Substitutions in a minibinder against immunity protein Imm1

The target was immunity protein Imm1 from Micromonosporaceae.

Target sequence: MSYVVTWGRGNRRPGSTIAEVDTALNDAAASGVPQVVGIYPPQHLAGDASPWDAPLPPALQIGVGHPDRSFVLWLGPEGGIGVEADAPPWPDGTPDIAFDYGGDAVFAGPDRARVTPDTARQAAREFVRTGQRPTCVQWTSDQ

Starting binder sequence: SEILKKMLAKLLAYVEKIFDLELIAKMLDEMEERMGGVMNDEFKEKLNAMKEAVAEGDTHKEIKQHVKDLMEEAEKMSN

This is the structural model for those sequences.
Amino acid sequence: MSYVVTWGRGNRRPGSTIAEVDTALNDAAASGVPQVVGIYPPQHLAGDASPWDAPLPPALQIGVGHPDRSFVLWLGPEGGIGVEADAPPWPDGTPDIAFDYGGDAVFAGPDRARVTPDTARQAAREFVRTGQRPTCVQWTSDQ
Amino acid sequence: SEILKKMLAKLLAYVEKIFDLELIAKMLDEMEERMGGVMNDEFKEKLNAMKEAVAEGDTHKEIKQHVKDLMEEAEKMSN
């Protein structure tokens, strides 16, 4: 399955291979601020099926560019926030992390930013490889 | 039209979850192609404004507001 990787205000990269995903995530990390990166199935862009005629496909969002903490969101029917069992604790008084989502600030705190950056990348790689909700993290409700 | 309202609800879901400006641009063109016959002049003006915002790479908040404005206009057309 062919994916696209998007962030910010119109950045768009191929994500069909692990090497393409890694390149795209490196570019997003180098943008100067932490980013919400979307990994989206592009089947409707190829002209084979219109997005108007198909169900909303599953997708993944991850945080990229913060040195210590990230998040993984599953945008399929089950939903979920990714959880890494050994993630470092949040120190008391640590503010939520601002991530850029399409040019707007969104904030991730201890109930959302529950993985390390390396684990968020592993989730992205697994999603592109399998097309399924990643198994390299545990999942909790995103309410 | 109820079809147009359902399409706009789906468009909003894409803007919120699968925010890909190239995909959104294609969706807007296809929506107009399929439903242009039920769009009044006010809806078409708002649709063109959204198309321009997408082409210029406006922010997620601005793009989302354009969808909400279209949804409001579709409600006026039904009442």

All structures and binding outcomes here were computed, so experiments might show something different.

The first step was His60Lys, in binder helix 4, where histidine lay against target Tyr101 and Gly102 and shared a backbone hydrogen bond with the latter. With lysine in place, predicted binding was weaker than for the starting design, which remained the baseline. Lysine kept those contacts, while binder Tyr14 lost target Pro51. A flat ring may fit better here, but the contacts gave no clear explanation.

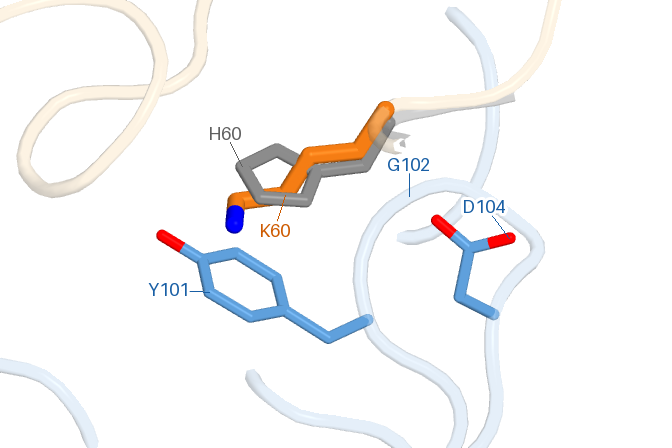
His60Lys, with the old side chain gray, the new one orange, and target Tyr101, Gly102 and Asp104 blue. Dashes in these pictures mark polar contacts in a single prediction; the text counts only contacts that most of the models share.

Phe19Gly removed a binder loop side chain that rested on target Tyr101 and Gly102. The predicted result was a large loss of binding. Glycine's backbone bonded to target Tyr40, but neighbouring binder residues lost contacts, suggesting that the ring both covered the target and steadied the loop.

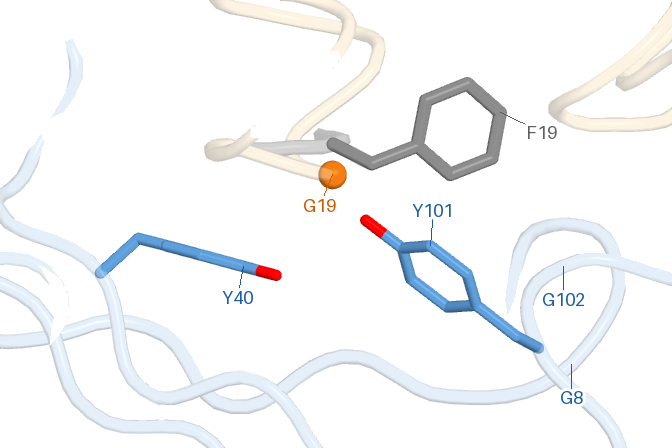
Phe19Gly near target Gly8, Tyr40, Tyr101 and Gly102.

The next step combined Asp20Glu, Asp58Arg and His60Lys. In the binder's loops, Asp20 touched target Thr6 and formed a salt bridge with Arg12, while Asp58 grazed target Arg9 and Gly102. Introducing the three decreased predicted affinity. Glu20 lacked the salt bridge, a possible cost, although His60Lys had been unfavorable alone.

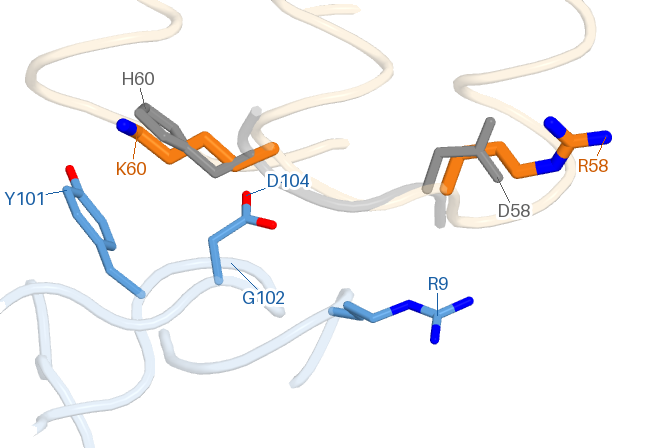
His60Lys and Asp58Arg near target Arg9, Tyr101 and Gly102.

Lys10Leu, Ile18Val and His60Thr came together. Lys10, in binder helix 1, hydrogen-bonded to the backbone of target Pro51, Trp52 and Ala54, and loop residue Ile18 nestled among target Tyr40, Leu56, Pro57 and Ala59. The prediction was a severe impairment. Leu10 lost those bonds and Val18 reached only Tyr40, probably outweighing new hydrogen bonds from Thr60 to the target backbone.

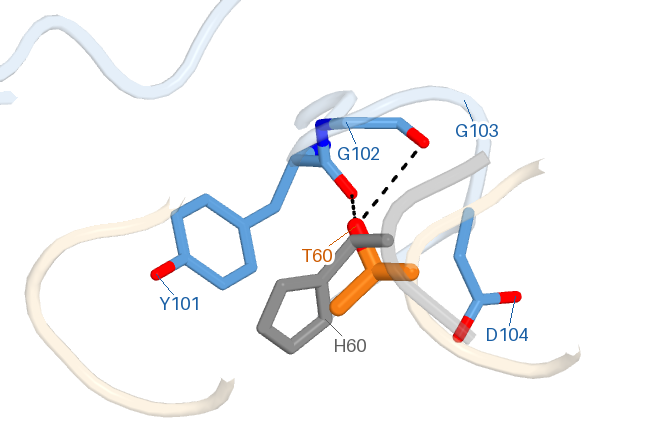
His60Thr near target Tyr101, Gly102, Gly103 and Asp104.

Leu23Asn replaced a binder helix 2 residue that leaned on target Pro51. In the model, this was a setback. Asparagine touched target Gln43 instead, and binder Tyr14 lost target Pro51 and Pro57. A polar amide was probably a poor partner for proline's nonpolar ring.

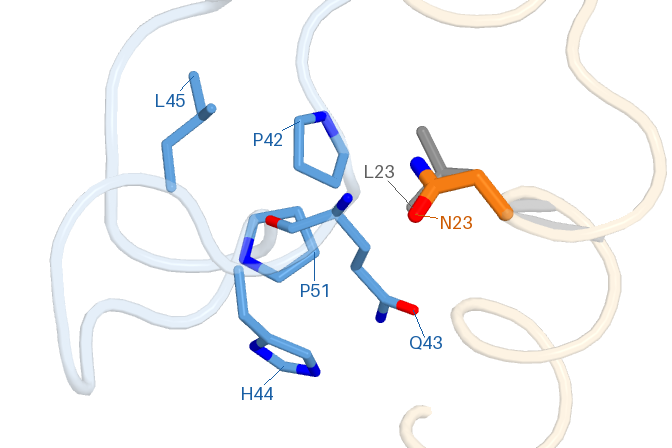
Leu23Asn near target Gln43, Leu45 and Pro51.

Asp20Asn neutralized the binder residue paired with target Arg12. With asparagine in place, modelled binding was weaker than for the baseline. It hydrogen-bonded to target Tyr40 but gave up Thr6 and the salt bridge. Since glutamate had also missed that bridge, both charge and length seemed to matter.

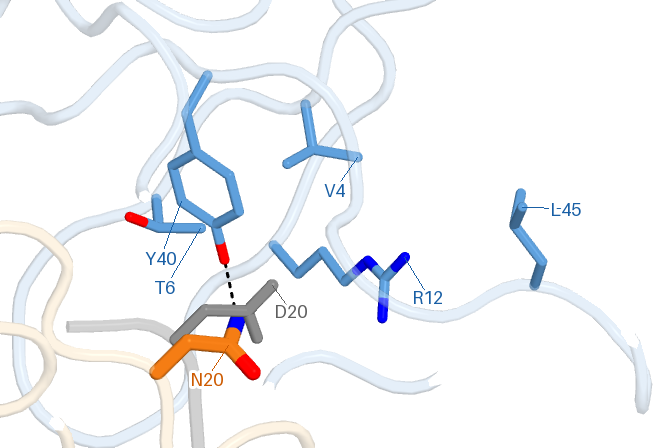
Asp20Asn near target Thr6, Arg12 and Tyr40.

Gly57Trp added a bulky ring to a binder loop residue whose backbone bonded to target Arg9. The predicted result was an improvement in binding, and this became the baseline. Tryptophan kept the bond and settled against target Gly10, while binder Asp20 and Leu23 gained contact with target Tyr40. Covering more of the target loop may have helped, as may replacing a flexible glycine.

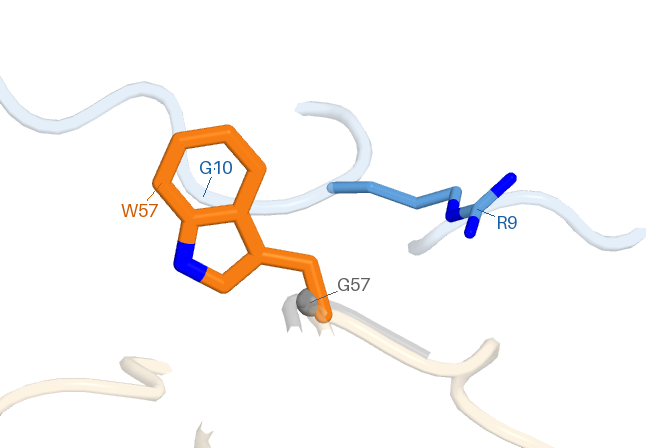
Gly57Trp near target Arg9 and Gly10.

Lys17Asn shortened a binder helix 1 residue that only brushed target Leu56, Ala59, Gln61, Leu75 and Tyr101. Introducing it left predicted affinity about the same, and it was not kept. Asn17 met Leu75 and bonded to Gln61 through its backbone, perhaps offset by binder Ile18 losing target Leu56.

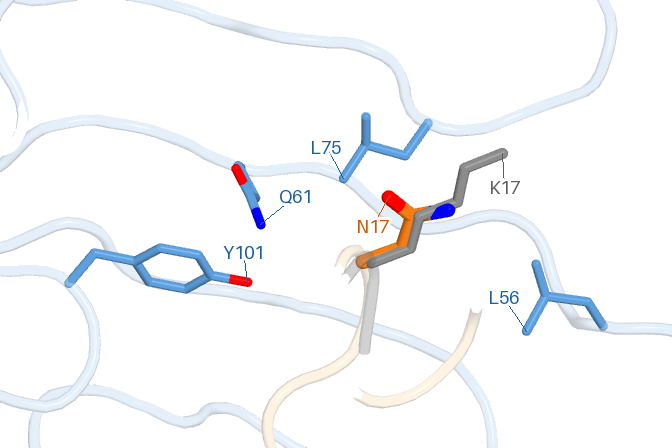
Lys17Asn near target Leu56, Gln61, Leu75 and Tyr101.

Lys17Arg was then combined with Leu21Tyr and Glu22Gln. In binder helix 2, Leu21 skimmed target Arg9 and Gly10, and Glu22 formed a salt bridge with target Arg12. The model indicated a probable improvement, and all three entered the baseline. Arg17 hydrogen-bonded to the backbone of target Leu75, Tyr21 lay across Arg9 and Gly10, and Gln22 held Arg12 by a hydrogen bond. The broader coverage plausibly helped, though no substitution was isolated.

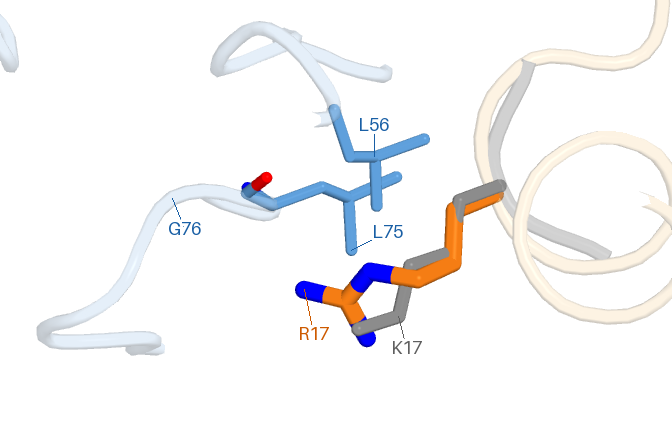
Lys17Arg near target Leu56, Leu75 and Gly76.

Glu52Gln, Trp57Lys and Asp58Ser followed. Glu52, in binder helix 3, had no lasting target contact, Trp57 now covered target Arg9 and Gly10, and Asp58 sat at the interface's edge. Together they made a neutral change in predicted binding and were dropped. Lys57 kept only the backbone bond to Arg9, but new binder contacts with target Leu45 and Leu56 may have compensated.

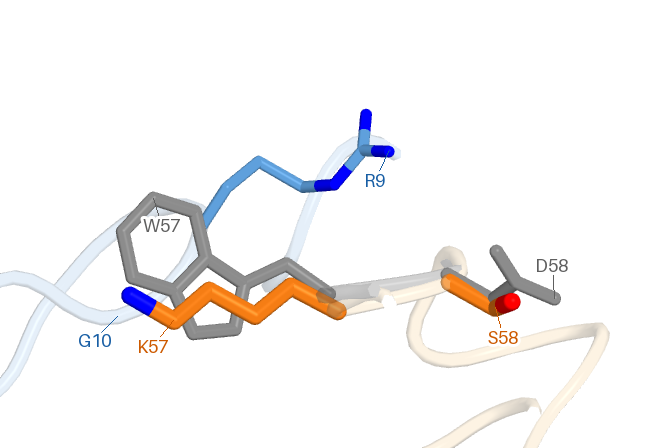
Trp57Lys and Asp58Ser near target Arg9 and Gly10.

Trp57Lys alone removed the ring lying over target Arg9 and Gly10. With lysine in place, predicted binding roughly matched the baseline, which kept tryptophan. Lysine retained the backbone bond and touched Gly10, so an aromatic ring appeared unnecessary here.

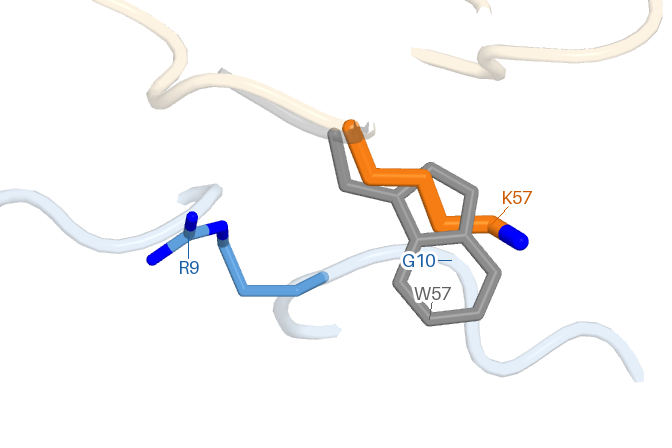
Trp57Lys near target Arg9 and Gly10.

Tyr21Leu and Gln22Glu, made alongside His60Lys, restored the original residues facing target Arg9, Gly10 and Arg12. The computed result was a loss of binding. Glu22 regained its salt bridge, but Leu21 missed Gly10 and binder Phe19 lost target Tyr101. His60Lys could have accounted for the decline, leaving the reversions' cost uncertain.

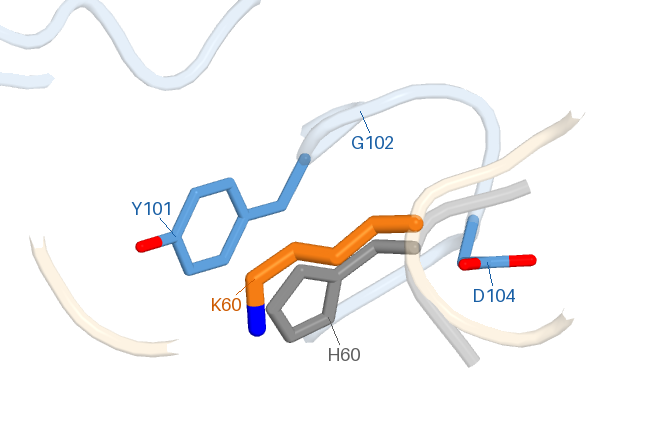
His60Lys near target Tyr101, Gly102 and Asp104.

Glu30Phe replaced a binder helix 2 side chain that hydrogen-bonded to target Ser50. Introducing it decreased predicted affinity. The ring reached target Pro51 and Trp52, but the bond vanished and binder Leu23 lost Pro51. The new nonpolar contact apparently did not repay what it displaced.

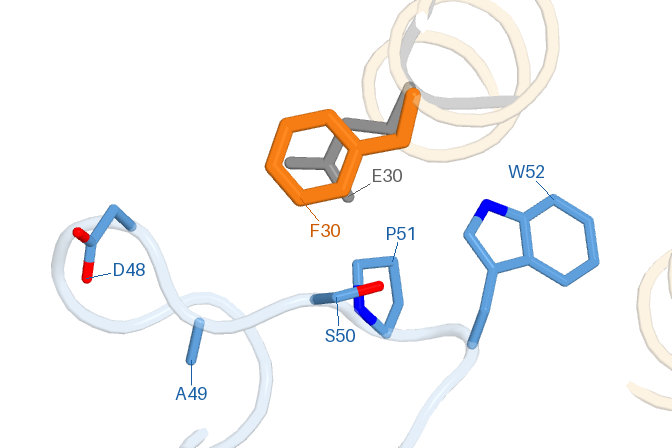
Glu30Phe near target Ser50, Pro51 and Trp52.

Phe19Gly, Trp57Lys and His60Lys removed binder rings lying against the target's Tyr101–Gly102 and Arg9–Gly10 stretches. The model indicated a probable impairment. Both lysines preserved their predecessors' contacts, whereas Gly19 merely grazed target Thr6 and binder Ile18 lost target Leu56 and Ala59. The earlier single substitutions pointed to positions 19 and 60 as likely causes.

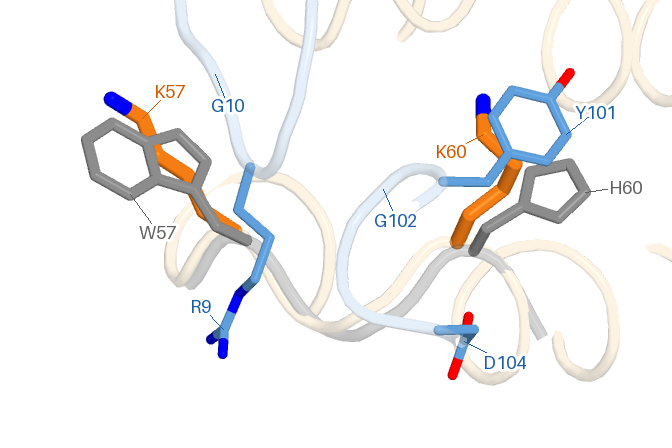
His60Lys and Trp57Lys near target Arg9, Gly10, Tyr101 and Gly102.

Arg17Asn shortened the binder side chain bonded to the backbone of target Leu75. This was a neutral change in the model, and arginine stayed. Asparagine still touched Leu75 without the bond, suggesting that the earlier joint gain owed more to binder positions 21 and 22.

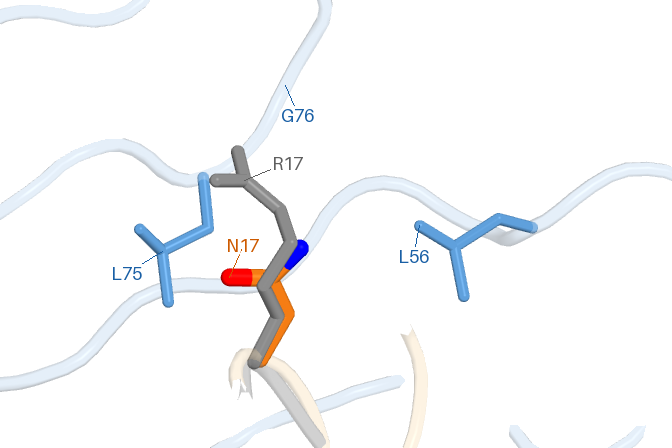
Arg17Asn near target Leu56, Leu75 and Gly76.

Glu16Gln removed a charge from binder helix 1, at a residue whose backbone bonded to target Tyr101. With glutamine in place, predicted binding was far weaker than for the baseline. The binder shifted, leaving Gln16 loosely near target Arg112, Asp142 and Gln143, and binder Lys10 lost its bonds to target Trp52 and Ala54. The original backbone contact did not explain why this side chain mattered so much.

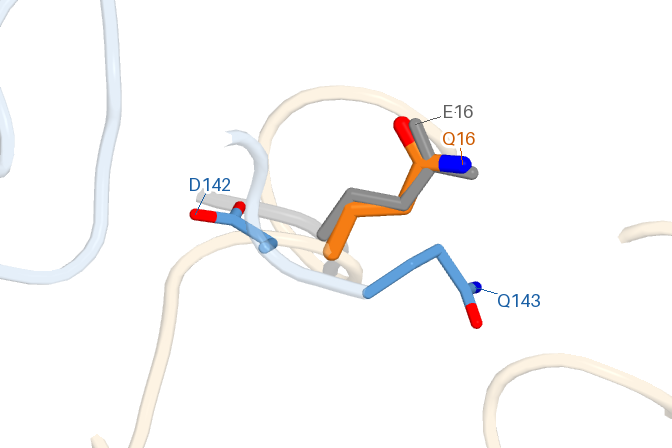
Glu16Gln near target Asp142 and Gln143, with the old binder laid onto the new pose.

Leu23Ile changed the branching of a binder side chain touching target Tyr40 and Pro51. The predicted result was essentially no change in binding, and leucine stayed. Isoleucine kept Tyr40 and traded Pro51 for target Leu45. Given the asparagine result, nonpolar character seemed more important than exact shape.

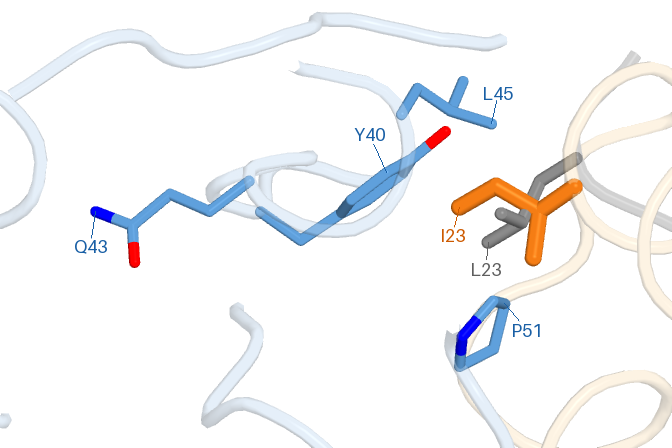
Leu23Ile near target Tyr40, Gln43, Leu45 and Pro51.

The best design carried Lys17Arg, Leu21Tyr, Glu22Gln and Gly57Trp. It was predicted to bind far better than the start, with a confidently modelled interface.

Final binder sequence: SEILKKMLAKLLAYVERIFDYQLIAKMLDEMEERMGGVMNDEFKEKLNAMKEAVAEWDTHKEIKQHVKDLMEEAEKMSN

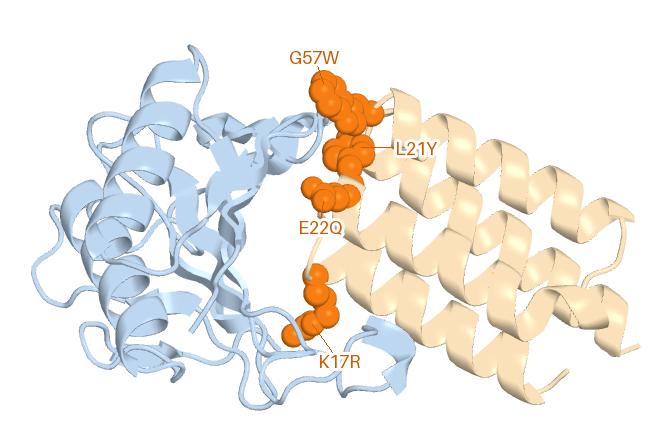
The final complex, with the target pale blue, the binder pale orange and the substituted side chains as orange spheres.

Overall, the predictions favored binder Phe19 and His60 against target Tyr101 and Gly102, a short acidic Asp20 beside target Arg12, and leucine or isoleucine at binder position 23. Binder Ile18 filled the patch around target Tyr40, while Met7, Lys10, Met27, Met31 and Arg34 of the binder surrounded target Trp52, although none of these was tested alone. Predicted gains came near target Arg9, Gly10 and Arg12, from tryptophan at binder position 57, where lysine served about as well, and probably from Tyr21 with Gln22. Binder position 17 tolerated lysine, arginine or asparagine. The predictions argued against glycine at binder position 19, lysine at 60, a polar amide at 23, trading the hydrogen bond of Glu30 for a nonpolar ring, and neutralizing Asp20 or, especially, Glu16.